The target was an HNH endonuclease from Bacillota, or possibly one domain of it: MHDIQESIKAQRKYCEEHQDPHFAPNDGRCWSCNQNIYVPGHHVWKGKSDGRESSGITVEKAGRELVTGCPHCFRSYCD

The starting design was a minibinder of 84 residues: SRLRRRARRALRRFSRIARSQELSEDVEEKARMIERVGEKAVEKGPSRRKLLALRADLRVLRNQGYHELASALEELIKELEKMQ

Modelled complex:
């Protein structure tokens, strides 16, 4: 299920429970491609979209793993 | 340097393994992110944050059963740690 607010809450809780850094943008908006990482979107490579769909991060995934980068443009947030 | 070349070799092996099999969409996206972080770590040197992110990705690959890919990622992490 995709739900931006629930994913934000889930990732914050995950990071707190595991004492991991919160790498992801606080509102889910990727500063590199401007898409929200918590909903489906489009593949972006070096600033160009090719129209391909990308999955986005589900609430379940945001609650079970550390988000380290953008699923749409593959920008890493650990820099 | 010799350590940098070893890390680059490990990264190329990770990429070969990722391309040699079918990956789920989310694992393919993760592999691309790993390659991007790995390339920066090889070229500019690893950091604590990069290594932490890669080890989190390693847990995900292991938990989802991508053992050969996970083994390649672990090798890359170990070579990067030697560069510190």
């Amino acid at each position: 299920m995709h739900d931006i607010q629930e994913s934000i809450k889930a990732q914050r809780k995950y990071c707190e429970e595991h004492q991991d850094p919160h790498f992801a943008p606080n509102d889910g908006r990727c500063w590199s491609c401007n898409q929200n990482i918590y909903v489906p979107g489009h593949h972006v490579w070096k600033g160009k979209s090719d129209g391909r769909e990308s999955s986005g991060i589900t609430v379940e995934k945001a609650g079970r793993e550390l988000v380290t980068g953008c699923p749409h443009c593959f920008r890493s947030y650990c820099d | 340097s010799r350590l940098r070349r070893r890390a680059r070799r490990a990264l190329r092996r990770f990429s070969r393994i990722a391309r040699s099999q079918e990956l789920s969409e989310d694992v393919e996206e993760k592999a691309r992110m790993i390659e991007r972080v790995g390339e920066k770590a090889v070229e500019k040197g690893p950091s604590r944050r990069k290594l932490l992110a890669l080890r989190a990705d390693l847990r995900v690959l292991r938990n989802q059963g991508y053992h050969e890919l996970a083994s390649a990622l672990e090798e890359l992490i170990k070579e990067l740690e030697k560069m510190q």

Let's begin with the site, which was mostly loops. The binder's second helix ran from the target's K61 and E65, across G69 and F74, to D79. Its third helix lay against the target's P21, F23, L66 and C78, with acidic D20 nearby.

Every structure and outcome you'll hear about was a computer prediction, and none came from a binding experiment. Each candidate made one or more swaps in the best binder so far, which I'll call the working design, and was judged against it.

## Candidate 1

We began with R to K at position 36, in the second helix, where arginine touched the target's R75 and hydrogen-bonded to its C73 backbone. The swap seemed to leave predicted affinity intact, and wasn't kept. Lysine leaned on the target's F74 and preserved both charge and hydrogen bond, which probably sufficed.

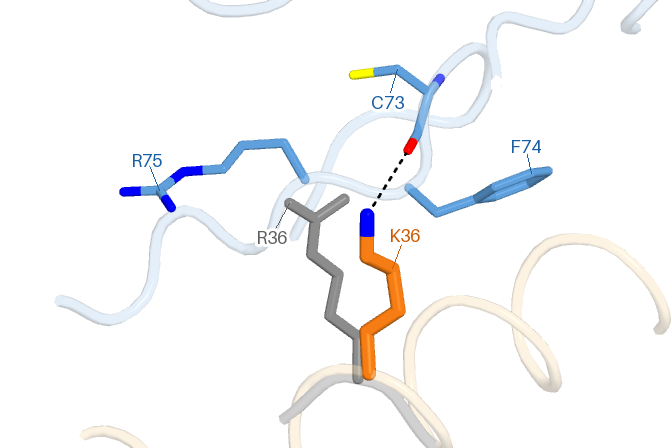
R to K at position 36 by target C73, F74 and R75, with the old side chain gray, the new one orange and target residues blue. The close-ups each come from a single predicted structure, whose polar contacts are dashed; the discussion ignores those that don't recur across predictions.

## Candidate 2

Next came K to E at position 40, a turn along that helix, where lysine formed a salt bridge with the target's D79. In a word, the prediction was neutral, so lysine stayed. Glutamate only grazed D79, suggesting that the bridge mattered little.

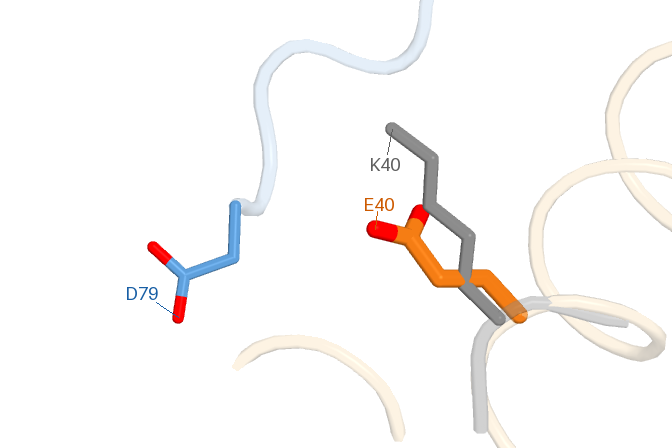
K to E at position 40, beside target D79.

## Candidate 3

In the third helix, R to W at position 49 replaced an arginine resting on the target's F23. I'd call the result neutral for predicted binding, and arginine remained. Tryptophan touched the target's P21 and F23, so its broad ring may have been a fair trade for arginine's long chain and flat tip.

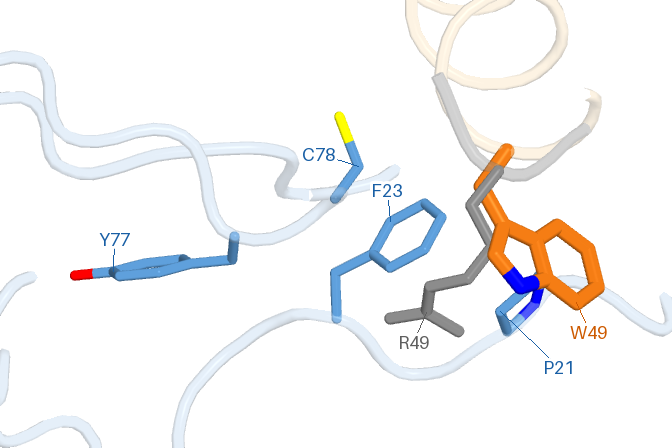
R to W at position 49, near target P21 and F23.

## Candidate 4

Next door, K to R at position 50 changed a lysine that touched the target's C78 and paired with its D79. This improved predicted binding and gave us a new working design. Arginine made the same contacts, so they didn't explain the gain.

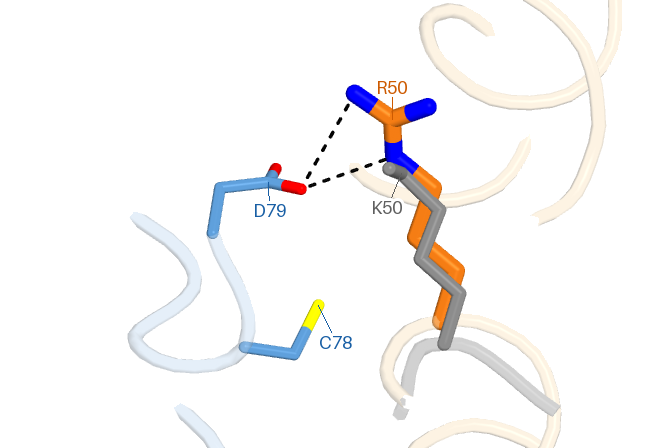
K to R at position 50, with target C78 and D79.

## Candidate 5

D to Q at position 57 altered a third-helix aspartate hydrogen-bonded to the target's T68. With this swap, expected affinity fell sharply, and it was dropped. Glutamine kept the bond, but the second helix lost contacts with the target's S55 and C70, and binder K30 came near the like-charged target K61. Perhaps the longer side chain shifted how the binder sat.

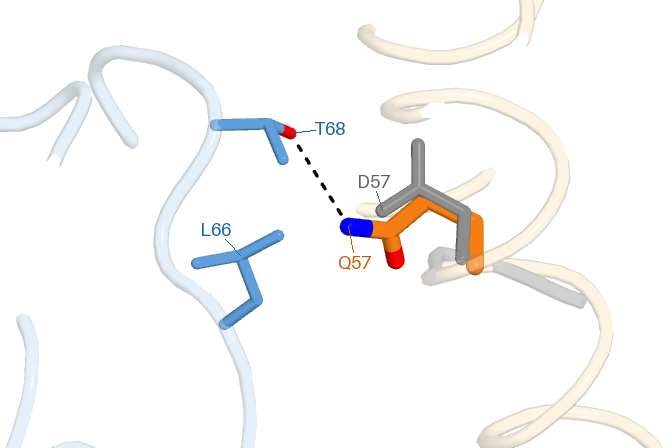
D to Q at position 57, by target L66 and T68.

## Candidate 6

Then came R to D at position 49. By now, that arginine touched the target's F23 and C78 and hydrogen-bonded to its backbone at Y77 and C78. The swap seemed to diminish computed affinity and was discarded. Only the F23 contact survived, probably because aspartate is short and lacks arginine's hydrogen-bond donors.

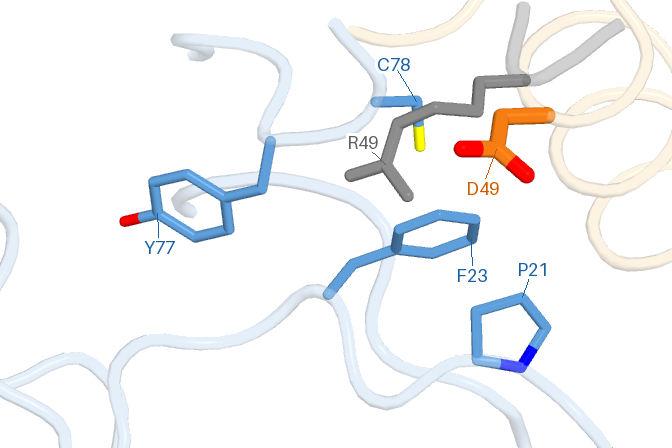
R to D at position 49, near target F23, Y77 and C78.

## Candidate 7

R to T at position 49 replaced the same arginine, with its hold on target F23, Y77 and C78. I'd sum up the prediction as much worse, and arginine stayed. Threonine scarcely reached F23 or C78, and binder V37 lost target C78, although binder K40 bridged to target D79. A short, branched side chain was probably a poor fit for this gap.

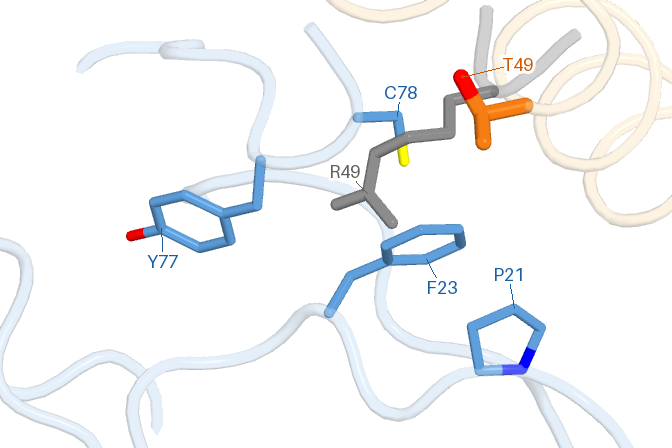
R to T at position 49, facing target F23, Y77 and C78.

## Candidate 8

This candidate combined R to F at position 32, in the second helix, with L to I at position 52, in the third. The arginine had touched target F74 while sitting near the target's positive R52, and the leucine had touched target P21. I'd call the pair a predicted winner, and both entered the working design.

Phenylalanine met the target's W45 and F74, while isoleucine kept P21. Binder M33 and R59 picked up target S76 and Y14, respectively, though contacts with target S55 were lost. Trading charge repulsion for aromatic contact may have helped, but neither swap was tried alone.

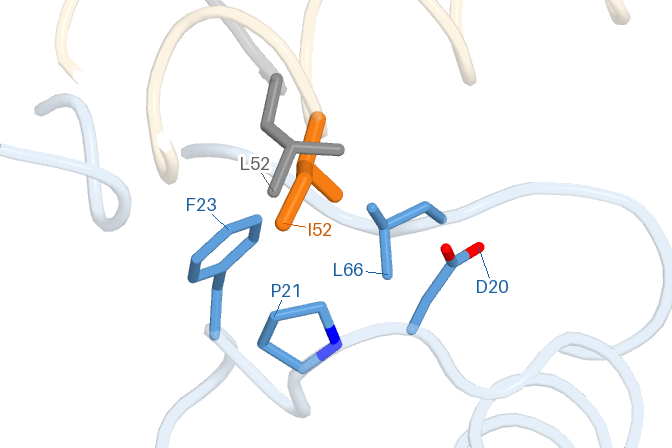
L to I at position 52, near target P21 and F23.

## Candidate 9

D to I at position 26 came with R to F at position 49. The second-helix aspartate had formed salt bridges with target K61 and R64, close to the like-charged E65, and the arginine had touched target F23. The pair greatly weakened modelled binding and was dropped. Isoleucine only brushed K61, while phenylalanine met target P21 and F23. I suspect the lost bridges, though I can't separate the swaps.

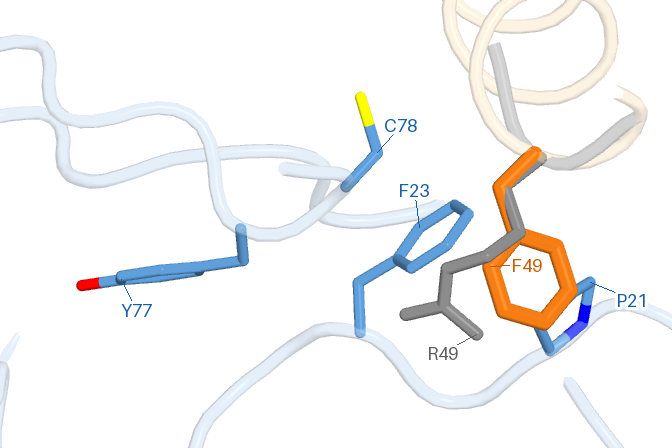
R to F at position 49, beside target P21 and F23.

## Candidate 10

K to R at position 40 replaced a lysine that now hardly reached the target's D79. When the binder carried it, predicted affinity held steady, so the working design stood. Arginine's contact was just as faint, which may be why little changed.

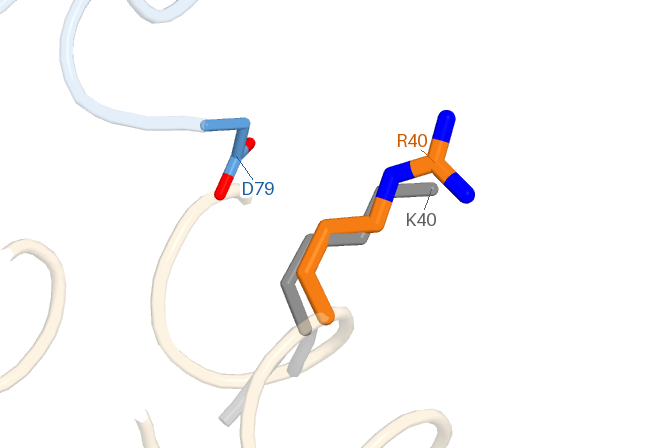
K to R at position 40, with target D79.

## Candidate 11

M to D at position 33 changed a second-helix methionine lying against the target's G69, F74 and S76. It seemed to diminish predicted affinity severely and wasn't kept. Aspartate found no lasting partner, binder E29 lost target F74, and binder R36 lost target W45. A small charged group probably couldn't replace methionine's nonpolar cover.

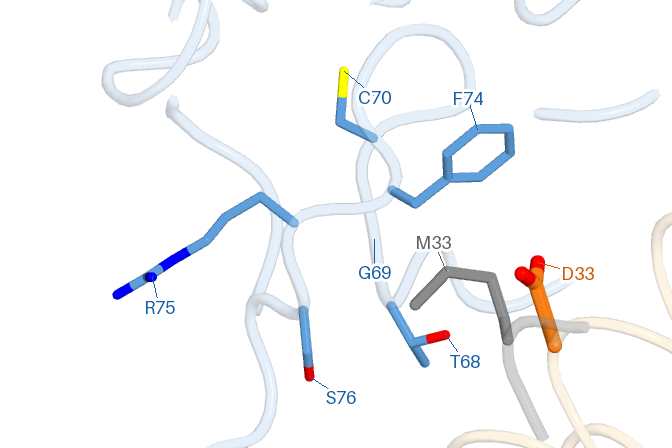
M to D at position 33, by target G69, F74 and S76.

## Candidate 12

R to Q at position 49 again replaced the arginine beside the target's F23. My word for the prediction would be worse, and arginine remained. Glutamine still touched F23, so the contacts gave no clear reason. Since tryptophan had been tolerated, size may have mattered more than charge.

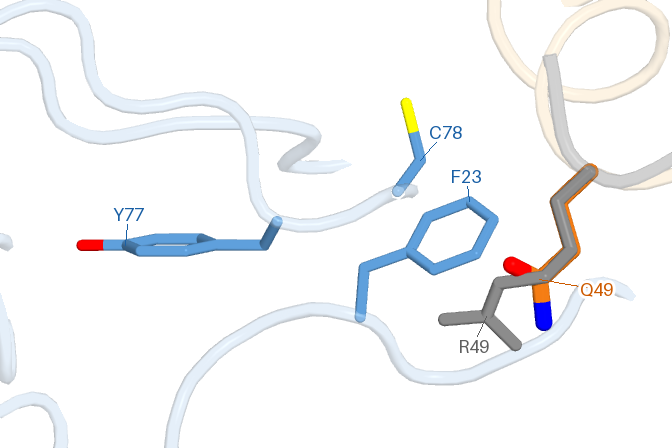
R to Q at position 49, near target F23, Y77 and C78.

## Candidate 13

I to K at position 52 came with V to R at position 60. These third-helix residues had touched the target's P21 and E65, respectively. I'd call the pair a heavy loser for predicted binding, and neither was kept. Both made new salt bridges, lysine to target D20 and arginine to E65, but arginine also approached the target's positive K61 and R64. That repulsion, or the cost of partly burying charges, may have outweighed the gains.

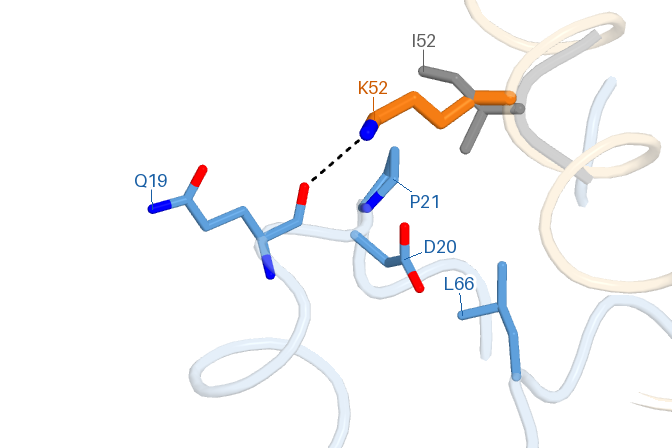
I to K at position 52, beside target D20 and P21.

## Candidate 14

R to K at position 50 reversed an earlier swap, removing an arginine paired with the target's D79. It had essentially no effect on computed binding, so arginine stayed. Lysine made the same bridge, and arginine's earlier advantage may have depended on its surroundings.

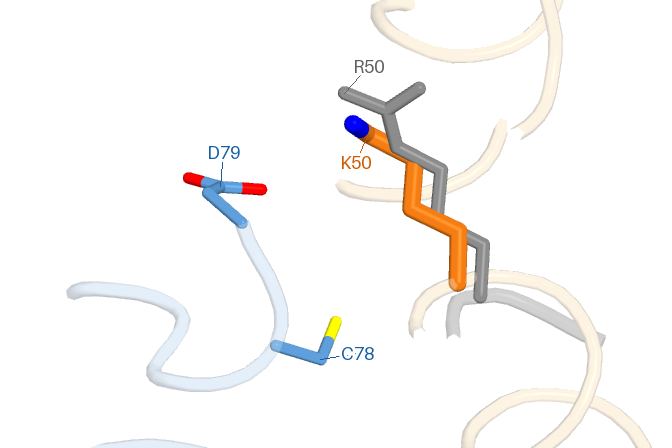
R to K at position 50, with target C78 and D79.

## Candidate 15

M to Y at position 33 put a ring where methionine touched the target's G69, F74 and S76. With it, expected affinity fell steeply, and methionine stayed. Tyrosine kept G69 and F74 and hydrogen-bonded to the target's C70 backbone, but lost S76. Binder R36 and V37 also lost contacts, so accommodating the hydroxyl may have disturbed the helix's fit.

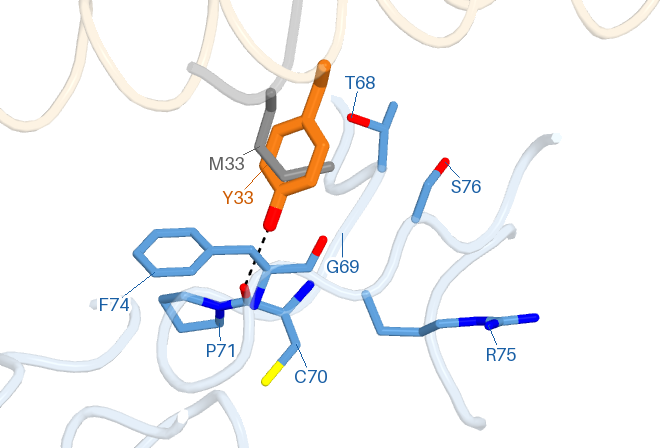
M to Y at position 33, among target G69, C70, F74 and S76.

## Candidate 16

E to A at position 25 came with R to L at position 50. The second-helix glutamate had only skimmed target S55, while the arginine bridged to target D79. Together they seemed to diminish modelled affinity and were set aside. Alanine had no stable contact, and leucine offered only a backbone hydrogen bond to target C78. The missing bridge was a plausible cause, though it wasn't isolated.

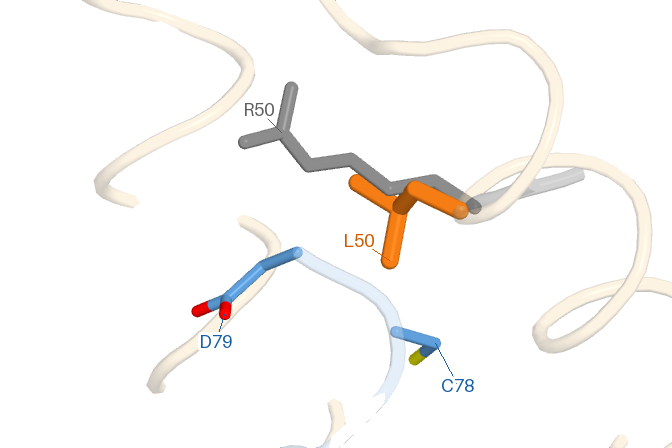
R to L at position 50, by target C78 and D79.

## Candidate 17

M to W at position 33 again replaced the methionine against the target's G69, F74 and S76. In a word, the prediction was better, and this became the working design. Tryptophan kept those partners. Binder R59 gained target H18, while binder D26, E29 and F32 each shed some contact. The broad ring probably covered the patch more fully and, unlike tyrosine, it still reached S76.

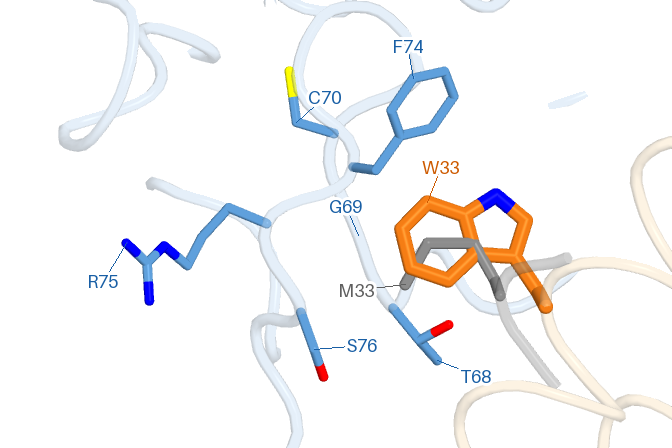
M to W at position 33, among target G69, F74 and S76.

## Candidate 18

R to D at position 36 replaced an arginine that lay against the target's F74 and hydrogen-bonded to its backbone. I'd call it a big loser in the prediction, and it was dropped. Aspartate hydrogen-bonded to target S76, binder W33 shifted from S76 toward target C70 and P71, and the third helix lost contacts. The short acid may have drawn the binder into a poorer orientation.

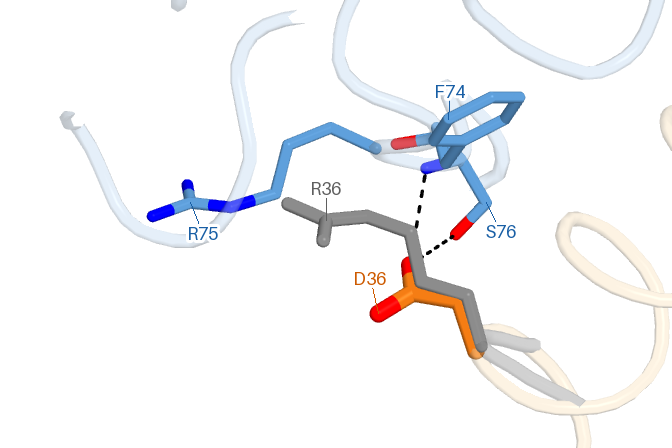
R to D at position 36 near target F74, R75 and S76, with the old binder overlaid on the new pose.

## Candidate 19

K to G at position 40 removed a lysine that was once more paired with the target's D79. It weakened predicted binding and wasn't kept. Glycine made no persistent contact. Because glutamate had been tolerated without that bridge, I suspect glycine's tendency to loosen helices.

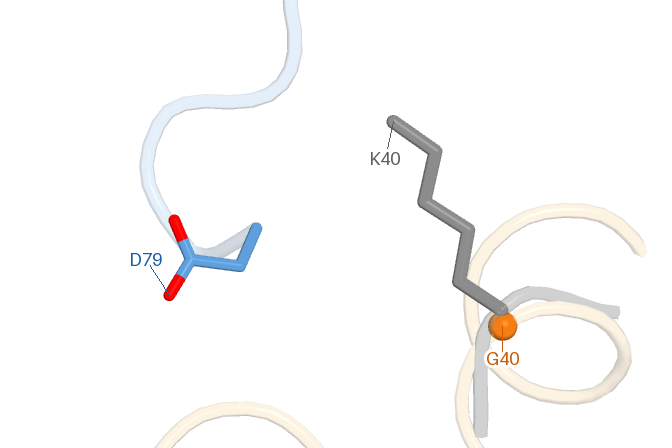
K to G at position 40, beside target D79.

## What the predictions favored

The best design was candidate 17, which carried R to F at position 32, M to W at position 33, K to R at position 50 and L to I at position 52. Its interface was confidently modelled, and its predicted binding was far better than the starting design's.

Here was its sequence: SRLRRRARRALRRFSRIARSQELSEDVEEKAFWIERVGEKAVEKGPSRRRLIALRADLRVLRNQGYHELASALEELIKELEKMQ

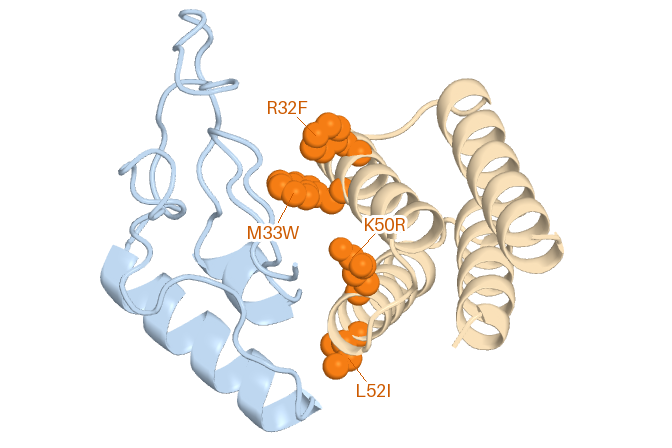
The whole final complex, with the target pale blue, the binder pale orange and side chains that differ from the start as orange spheres.

So what did this target want? On the binder's second helix, the predictions favored tryptophan at position 33, over the target's G69, F74 and S76, with a long positive side chain at 36. Phenylalanine at 32 and isoleucine at 52 were favored as a pair. On the third helix, position 49 did best with something large against the target's F23, either arginine or tryptophan, and position 50 with a positive charge facing the target's D79. The best design also kept salt bridges from binder D26 and E29 to target K61, binder K30 to target E65, and binder R59 to target D20.

Position 40 accepted either charge, but the predictions argued against glycine there. They also disfavored aspartate or tyrosine at 33, aspartate at 36, smaller polar residues at 49 and glutamine at 57, as well as positive charges placed together at 52 and 60. Several candidates gained a hydrogen bond or salt bridge and still fared much worse, so I'd weigh every new contact against what it disturbed nearby.